# Side-chain requirements of a minibinder against L-fucose mutarotase 3

The site on L-fucose mutarotase 3 posed a problem of mixed chemistry. Leucines on a helical surface lay among aspartates and glutamates, beside a loop bearing isoleucine, arginine and proline. A binder had to cover the nonpolar groups without stripping water from charges for which it offered no partner. All structures and outcomes reported here were predicted by a structural model and, although plausible, have not been checked by experiment.

Target sequence: MALKNIPGILCPDLLWILSAMGHGDEIAIVDKNFSACRVSKKTVSGKLVSMNAASATDAIEAILAVMPLDHFVEQPLMHMEDPDQPGIMLSVHADVELLCSGAEKRSITSRPIERFAYYPMAESCFAVVQTGEIRPYGNFILKKGVV

Starting binder, 94 residues: MSLSKMLNMIESAGGNPGVMFIFRYVVALKNAIKQYPELKKEHEKSAKIILRFGDMLSDVLDEKAKEEGLTDDIRTLKETIKLLAEYVRKLMAQ

Co-folded model of the target and the binder:
Amino acid sequence: MALKNIPGILCPDLLWILSAMGHGDEIAIVDKNFSACRVSKKTVSGKLVSMNAASATDAIEAILAVMPLDHFVEQPLMHMEDPDQPGIMLSVHADVELLCSGAEKRSITSRPIERFAYYPMAESCFAVVQTGEIRPYGNFILKKGVV
Amino acid sequence: MSLSKMLNMIESAGGNPGVMFIFRYVVALKNAIKQYPELKKEHEKSAKIILRFGDMLSDVLDEKAKEEGLTDDIRTLKETIKLLAEYVRKLMAQ
């Protein structure tokens, strides 16, 4: 059965993950080419959710409809940096930064993570969501807040 | 209107972090279209996201004007948001 006021692309496993995460827990949202199976096995939950028909922005917009971002850190949003363009916000990064700022109704800037540092940070997340994002470096971490 | 003129408008109004983010993201979208012209659906999604944020920021500026008075700087920032939105729509129409 469908749930009221819940985006339809949020499957039962993802809803469980988002509900089970505590304040300050993190979730990795990664592109279609990310090594998500390997990384997810090292996460707190060991869970991988596949959203192959969704872009990173589709997935994150849906997650942000139900999950608050942390207010106790300056940057509850993080992204994988393009190593050939350090410090440059790619369009996929900008899209997510804008979605987070809109959902939280405040200016949220994304913290860049060096490409190889992203992997151990993703391994420390609660879970991994792999999207169908085809733009390069469309890999993110969101930190859950309080309602 | 050119992006450089719009940047000058933002700076002449004393700057604004939100409007500067819109400007930078319009530049990022332009560059993404140049680099990946085949990704039309992704660019259209990006454009919609930028436009929604611009509308939200314009509403925030309206609330600021009600509380603190409508200044020339607020007028200039709201006009710049409108011009950036028009620029995004032209990018999508090409």
């Amino acid at each position: 059965m469908a749930l009221k006021n819940i985006p339809g692309i949020l499957c039962p496993d993802l809803l469980w993950i988002l509900s089970a995460m505590g304040h300050g827990d993190e979730i990795a949202i990664v592109d279609k080419n990310f090594s998500a199976c390997r990384v997810s096995k090292k996460t707190v939950s060991g869970k991988l959710v596949s959203m192959n028909a969704a872009s990173a922005t589709d997935a994150i917009e849906a997650i942000l409809a139900v999950m608050p971002l942390d207010h106790f850190v300056e940057q509850p949003l993080m992204h994988m940096e393009d190593p050939d363009q350090p410090g440059i916000m790619l369009s996929v990064h900008a899209d997510v930064e804008l979605l987070c700022s809109g959902a939280e109704k405040r200016s949220i800037t994304s913290r860049p993570i060096e490409r190889f540092a992203y992997y151990p940070m993703a391994e420390s997340c609660f879970a991994v969501v792999q999207t169908g994002e085809i733009r390069p470096y469309g890999n993110f971490i969101l930190k859950k807040g309080v309602v | 209107m050119s992006l450089s003129k719009m940047l000058n408008m933002i700076e002449s109004a004393g700057g604004n972090p939100g409007v500067m983010f819109i400007f930078r993201y319009v530049v990022a979208l332009k560059n993404a279209i140049k680099q990946y012209p085949e990704l039309k659906k992704e660019h259209e999604k990006s454009a919609k996201i930028i436009l929604r944020f611009g509308d939200m920021l314009s509403d925030v500026l309206d609330e600021k004007a009600k509380e603190e008075g409508l200044t020339d700087d607020i007028r200039t920032l709201k006009e710049t948001i409108k011009l950036l939105a028009e620029y995004v729509r032209k990018l999508m129409a090409q």

In the starting design, binder helix 3 set Ile49 against target Thr57, Asp95, Leu98 and Leu99, flanked by salt bridges from binder Lys45 and Arg52 to target Asp58 and Glu61, respectively. Helix 2 contributed Phe21 and Tyr25. Each variant was made from, and compared with, the best binder so far, termed the template.

## 1. Phe21 to Leu, Tyr25 to Arg, Tyr36 to Phe

Changing Phe21 to Leu, Tyr25 to Arg and Tyr36 to Phe was predicted to impair binding. Position 21 exchanged target Thr109 for Glu97 and Ser107, and position 36 lost its contact with target Pro136. Arg25 gave up the tyrosine's hydrogen bond to target Glu97 for one to Ser91 and a salt bridge with Asp95. It also approached target Arg135, whose like charge may have offset these gains.

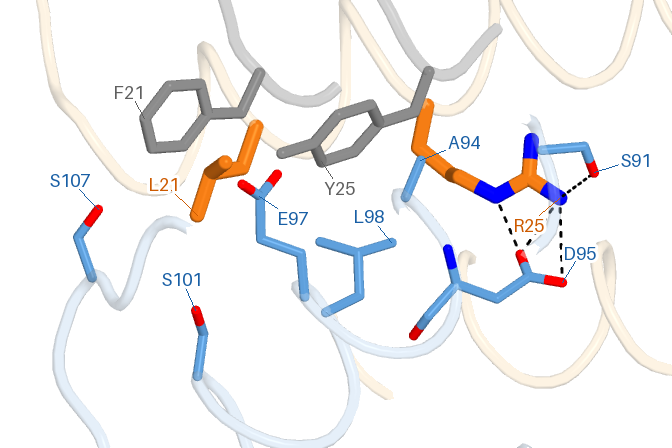
Tyr25 to Arg and Phe21 to Leu near target Ser91, Asp95, Glu97 and Ser107, with old side chains gray, new ones orange and target residues blue. Dashes in these pictures mark polar contacts in a single prediction; the description keeps to bonds found in a majority of the models.

## 2. Phe21 to Leu, Thr71 to Ser

Predicted affinity rose sharply on changing Phe21 to Leu and Thr71 to Ser, and this variant became the template. Whereas the phenyl ring had rested on target Thr109, the leucine only grazed Glu97 and Leu98, and binder Tyr25 gained a contact with target Met89. Position 71, in a loop, had no lasting target contact in either form. The smaller residue at 21 may have let helix 2 settle better, although neither change was tested alone.

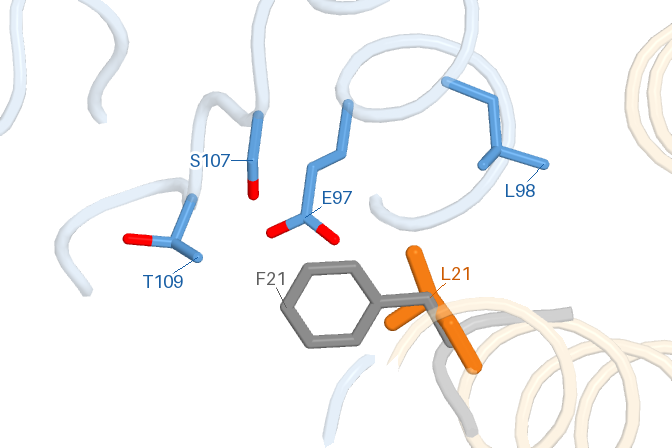
Phe21 to Leu beside target Glu97, Leu98, Ser107 and Thr109.

## 3. Leu21 to Lys, Tyr25 to Met, Lys45 to Arg

The variant combining Leu21 to Lys, Tyr25 to Met and Lys45 to Arg came out behind in the prediction. Lys21 formed a salt bridge with target Glu97, and Arg45 preserved the bridge to target Asp58 while reaching Ser55. Met25 still met target Ala94 and Leu98 but no longer Met89 or Glu97. Exposed ion pairs often scarcely repay their desolvation, which may be why the added bridge brought no net benefit.

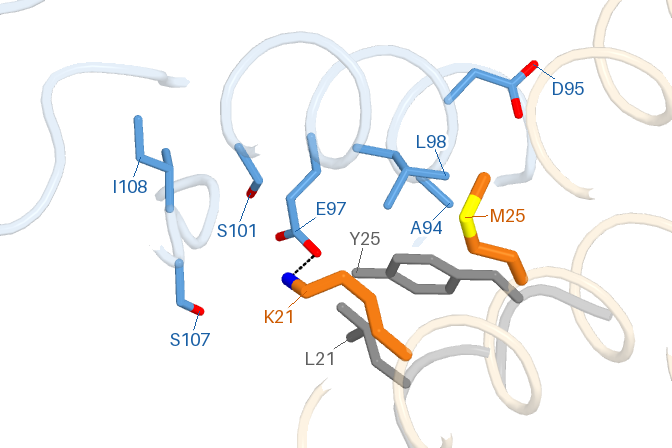
Tyr25 to Met and Leu21 to Lys facing target Ala94, Glu97 and Leu98.

## 4. Ala32 to Asp, Gly54 to Ala

Together, Ala32 to Asp and Gly54 to Ala were predicted to be severely damaging. The binder could no longer be placed reliably, so its new contacts were unknown. Ala32 had lightly brushed target Ser91, while Gly54 had no stable partner on the target. A carboxylate may have been hard to accommodate at the interface edge, or the added methyl group may have disturbed the binder's own packing.

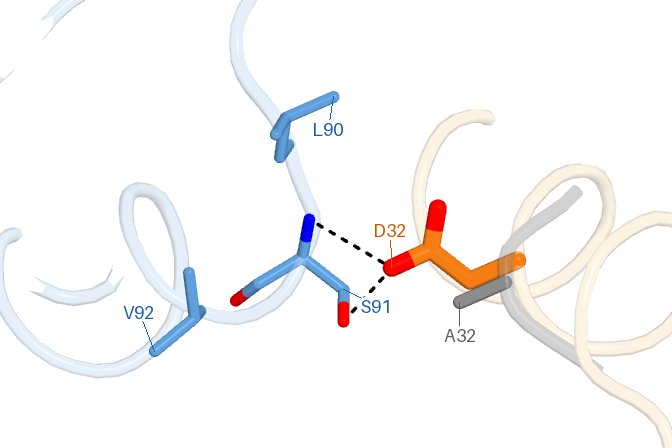
Ala32 to Asp near target Leu90, Ser91 and Val92.

## 5. Tyr25 to His, Ala32 to Gly

With the changes Tyr25 to His and Ala32 to Gly, predicted affinity fell steeply. His25 lost target Met89 but kept the tyrosine's other contacts and added a hydrogen bond to the backbone of target Ala94. Gly32 lost a faint contact with target Ser91. These differences did not explain so large a fall, though glycine may have destabilized helix 2.

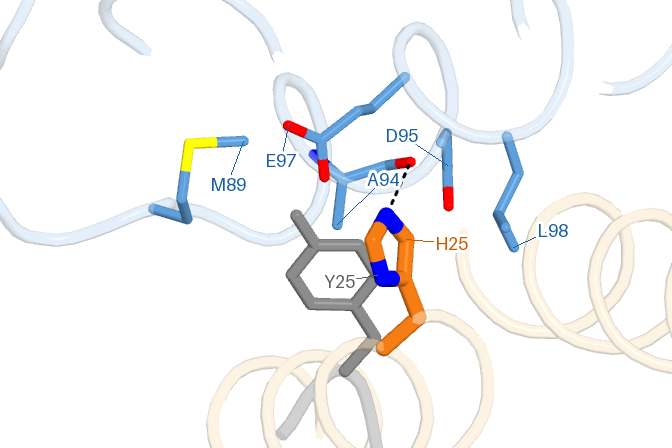
Tyr25 to His with target Met89, Ala94, Glu97 and Leu98.

## 6. Ala28 to Met, Leu29 to Asp

Changing Ala28 to Met and Leu29 to Asp was predicted to impair binding greatly, and no dependable complex emerged. Ala28 had lain just within reach of target Met89, Leu90 and Ser91, and binder Leu29 had skimmed the same serine. Methionine may have been too long for this gap, while aspartate replaced a good helix former with a poor, charged one. Either could have been responsible.

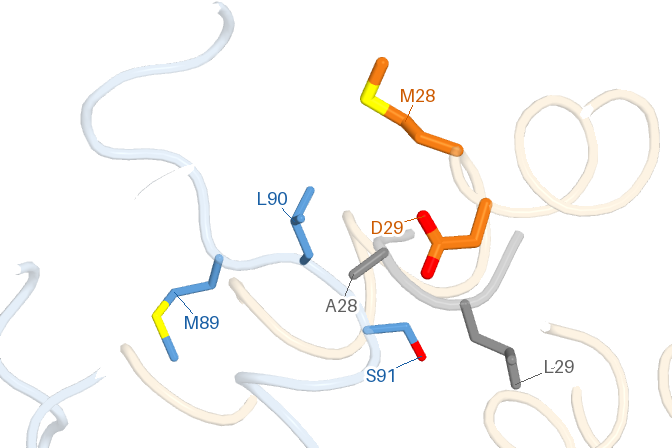
Ala28 to Met and Leu29 to Asp, laid onto the template's pose, beside target Met89, Leu90 and Ser91.

## 7. Leu39 to Lys, Ile49 to Lys

The pair Leu39 to Lys and Ile49 to Lys came out far behind in the prediction, with the binder's position left uncertain. Leu39 had leaned on target Ile134, and binder Ile49 had nestled among target Thr57, Asp95, Leu98 and Leu99. Despite the nearby acid, a lysine at 49 would probably have had to bury its charge against leucines, a costly exchange for a branched hydrocarbon.

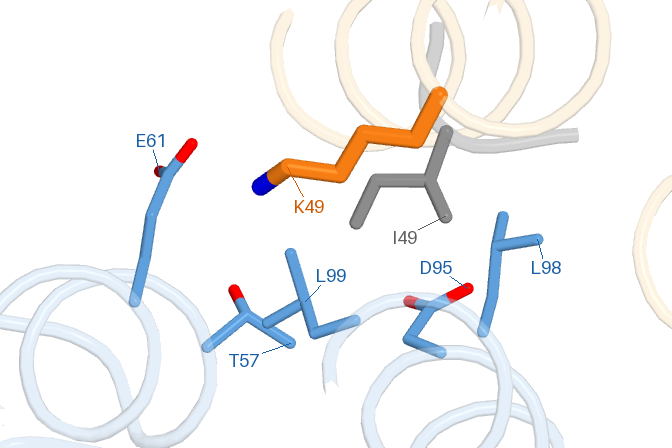
Ile49 to Lys among target Thr57, Glu61, Asp95, Leu98 and Leu99.

## 8. Leu39 to Phe, Glu42 to Asp

A large fall in predicted affinity followed the changes Leu39 to Phe and Glu42 to Asp. Phe39 retained target Ile134 and extended to Arg135. Binder Glu42 had lain against both residues, but the shorter Asp42 kept only the arginine and sat close to target Glu133. Repulsion between these acids was a plausible cause, although the bulkier ring may also have shifted the binder, whose Tyr25 lost target Met89.

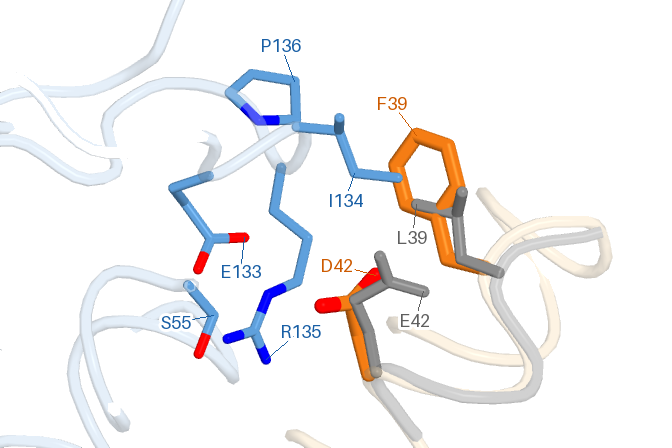
Glu42 to Asp and Leu39 to Phe against target Glu133, Ile134 and Arg135.

## 9. Ile22 to Leu, Lys48 to Arg, Lys82 to Arg

Ile22 to Leu, Lys48 to Arg and Lys82 to Arg were jointly predicted to improve binding greatly, and all three entered the template. None of these positions engaged the target steadily, before or after. Elsewhere, binder Lys45 gained packing against target Asp58, and binder Ser46 lost its hydrogen bond to target Arg135. The contacts did not account for the gain. Leucine and arginine both favor helices, so a better-ordered binder was one possibility.

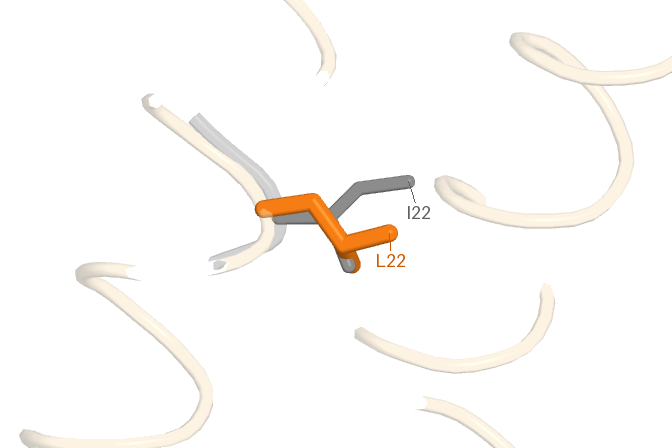
Ile22 to Leu, with no target residue near enough to be drawn.

## 10. Tyr25 to Ile, Ile49 to Lys

Combining Tyr25 to Ile with Ile49 to Lys was predicted to be highly damaging and gave no trustworthy binding geometry. Isoleucine could not reproduce the tyrosine's hydrogen bond to target Glu97, and lysine again replaced the hydrocarbon facing target Leu98 and Leu99. The parallel with variant 7 cast suspicion on Lys49, although it was never introduced alone.

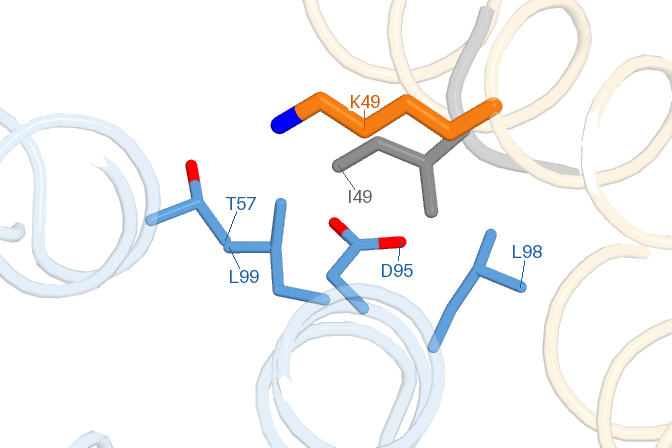
Ile49 to Lys facing target Thr57, Asp95, Leu98 and Leu99.

## 11. Tyr25 to Ala

The single change Tyr25 to Ala came out ahead in the prediction and was carried into the template. Alanine kept contact with target Leu98 but gave up Met89, Ala94 and Glu97, including the hydrogen bond. Binder Leu21 and Ile50 gained contacts with target Ser107 and Leu98, respectively, while binder Lys45 lost contact with target Thr57 and a salt bridge to Glu61.

The ring was therefore dispensable in the model, and its removal may have let the helices seat more closely. In hindsight, lost tyrosine contacts were a weak explanation for the earlier variants at this position, all of which retained a sizeable side chain and carried other changes.

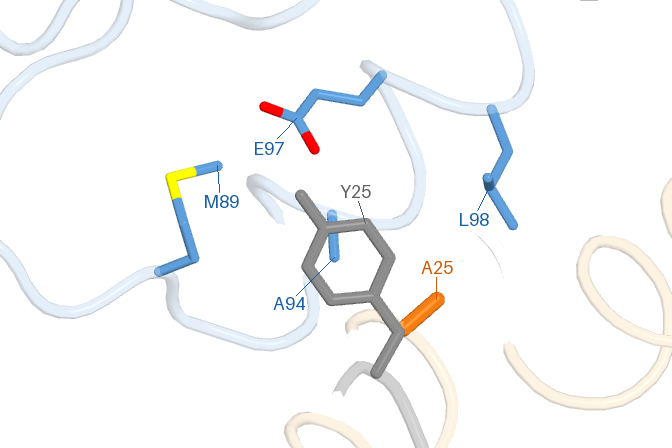
Tyr25 to Ala opposite target Met89, Ala94, Glu97 and Leu98.

## 12. Glu42 to Leu, Lys45 to Arg, Ile49 to Val

Predicted affinity fell heavily on changing Glu42 to Leu, Lys45 to Arg and Ile49 to Val, and the model found no convincing placement. Leucine removed a negative charge near target Arg135, and valine shortened the side chain that had reached target Leu98 and Leu99. Arg45 had maintained the bridge to target Asp58 in variant 3, making the other two changes likelier causes.

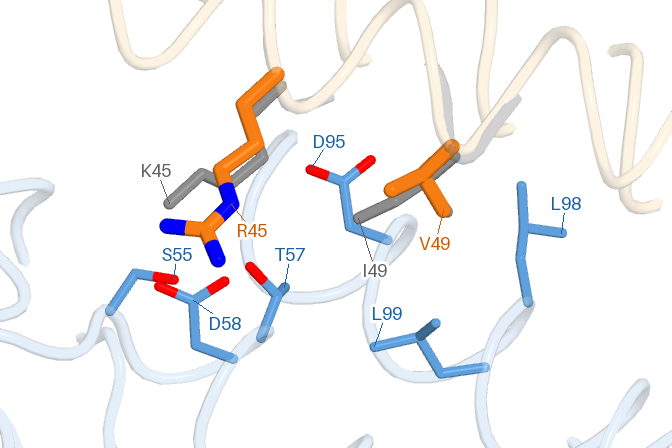
Ile49 to Val and Lys45 to Arg, superimposed on the template's pose, near target Thr57, Asp58, Leu98 and Leu99.

## 13. Leu21 to Met, Arg24 to Lys

Leu21 to Met and Arg24 to Lys were predicted to be tolerated, with no clear gain, and the template was kept. Methionine preserved the contacts with target Glu97 and Ser107 and added Leu98. Lys24 lost the arginine's marginal contacts with target Met89, Glu97 and Thr109. Either both changes mattered little or their effects cancelled.

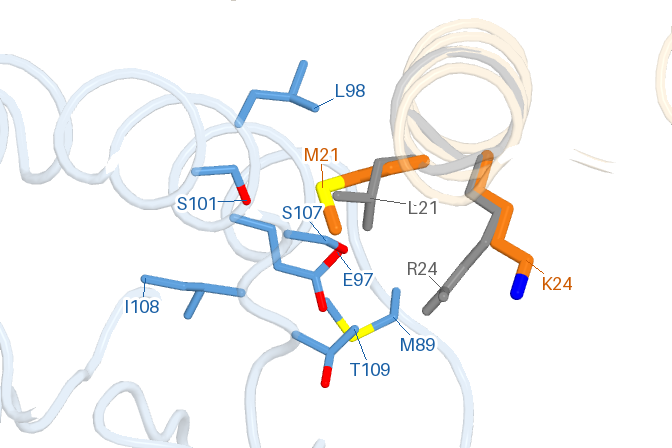
Leu21 to Met and Arg24 to Lys near target Met89, Glu97, Leu98 and Ser107.

## 14. Phe53 to His

Changing Phe53 to His left predicted affinity essentially unchanged, and the change was not adopted. Histidine covered target Leu98 and Ser101 as phenylalanine had, and added a hydrogen bond to the Leu98 backbone, while binder Met56 lost target Gly102. The new bond may only have repaid the cost of burying a more polar ring.

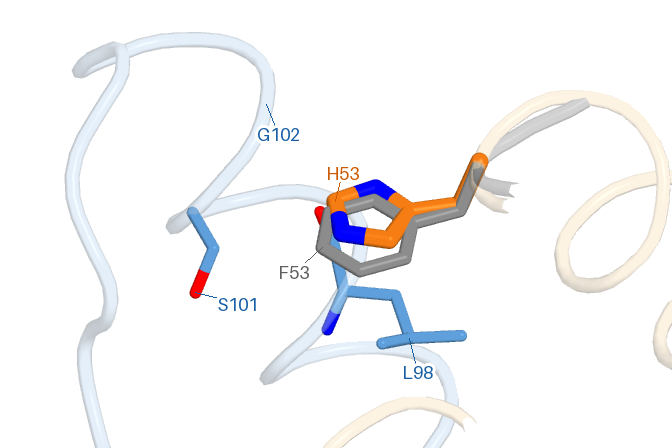
Phe53 to His beside target Leu98, Ser101 and Gly102.

## 15. Tyr36 to His, Glu42 to Val, Ile50 to Asp

The combination of Tyr36 to His, Glu42 to Val and Ile50 to Asp was predicted to impair binding severely, leaving the arrangement of the complex unresolved. Binder Tyr36 had met target Pro136, binder Glu42 had lain along target Ile134 and Arg135, and binder Ile50 had helped cover target Leu98. A carboxylate against that leucine was probably costly, but the three effects could not be separated.

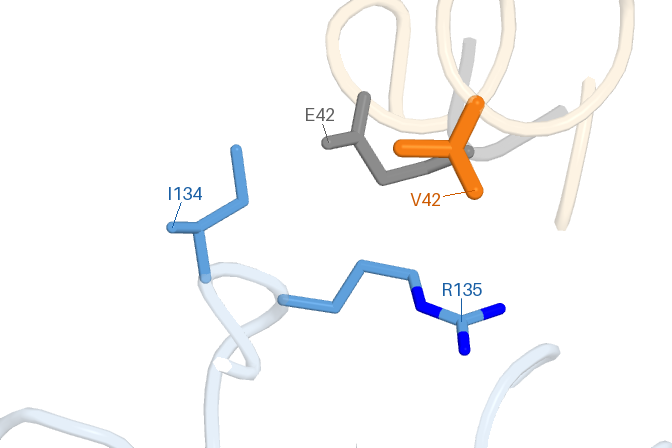
Glu42 to Val, laid onto the template's pose, beside target Ile134 and Arg135.

## The resulting design and the preferences of the site

Variant 11 was the best design, far ahead of the start in the prediction and with a confidently modelled interface. It carried Phe21 to Leu, Ile22 to Leu, Tyr25 to Ala, Lys48 to Arg, Thr71 to Ser and Lys82 to Arg.

Final sequence: MSLSKMLNMIESAGGNPGVMLLFRAVVALKNAIKQYPELKKEHEKSARIILRFGDMLSDVLDEKAKEEGLSDDIRTLKETIRLLAEYVRKLMAQ

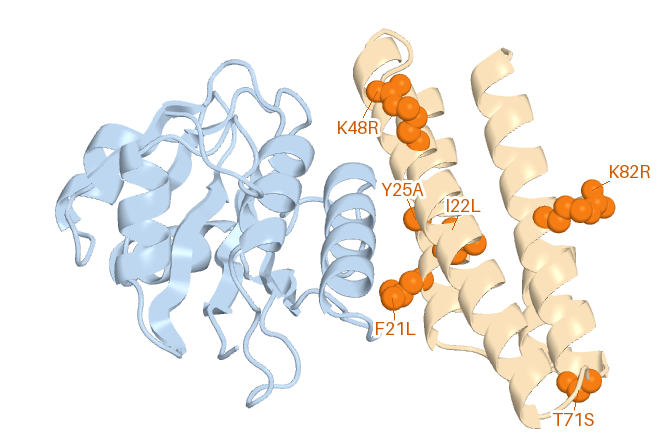
The final complex, with the target pale blue, the binder pale orange and side chains that differ from the start as orange spheres.

The predictions favored a nonpolar cover over target Leu98, formed by binder Ala25, Ile49, Ile50 and Phe53. Polar partners surrounded it: binder Lys45 and Arg52 paired with target Asp58 and Glu61, and binder Ser46 hydrogen-bonded to target Ser91 and Asp95. Binder Tyr36, Leu39 and Glu42 held the target loop from Ile134 to Pro136.

Single changes showed that the model preferred alanine to tyrosine at binder position 25 and accepted either phenylalanine or histidine at 53. Combined changes pointed, less firmly, to leucine or methionine at 21, alanine at 28 and 32, glutamate at 42 and isoleucine at 49 and 50. With the same caution, the predictions argued against shortening residue 42 or 49, placing glycine at 32, or introducing charge at 29, 32, 39, 49 or 50.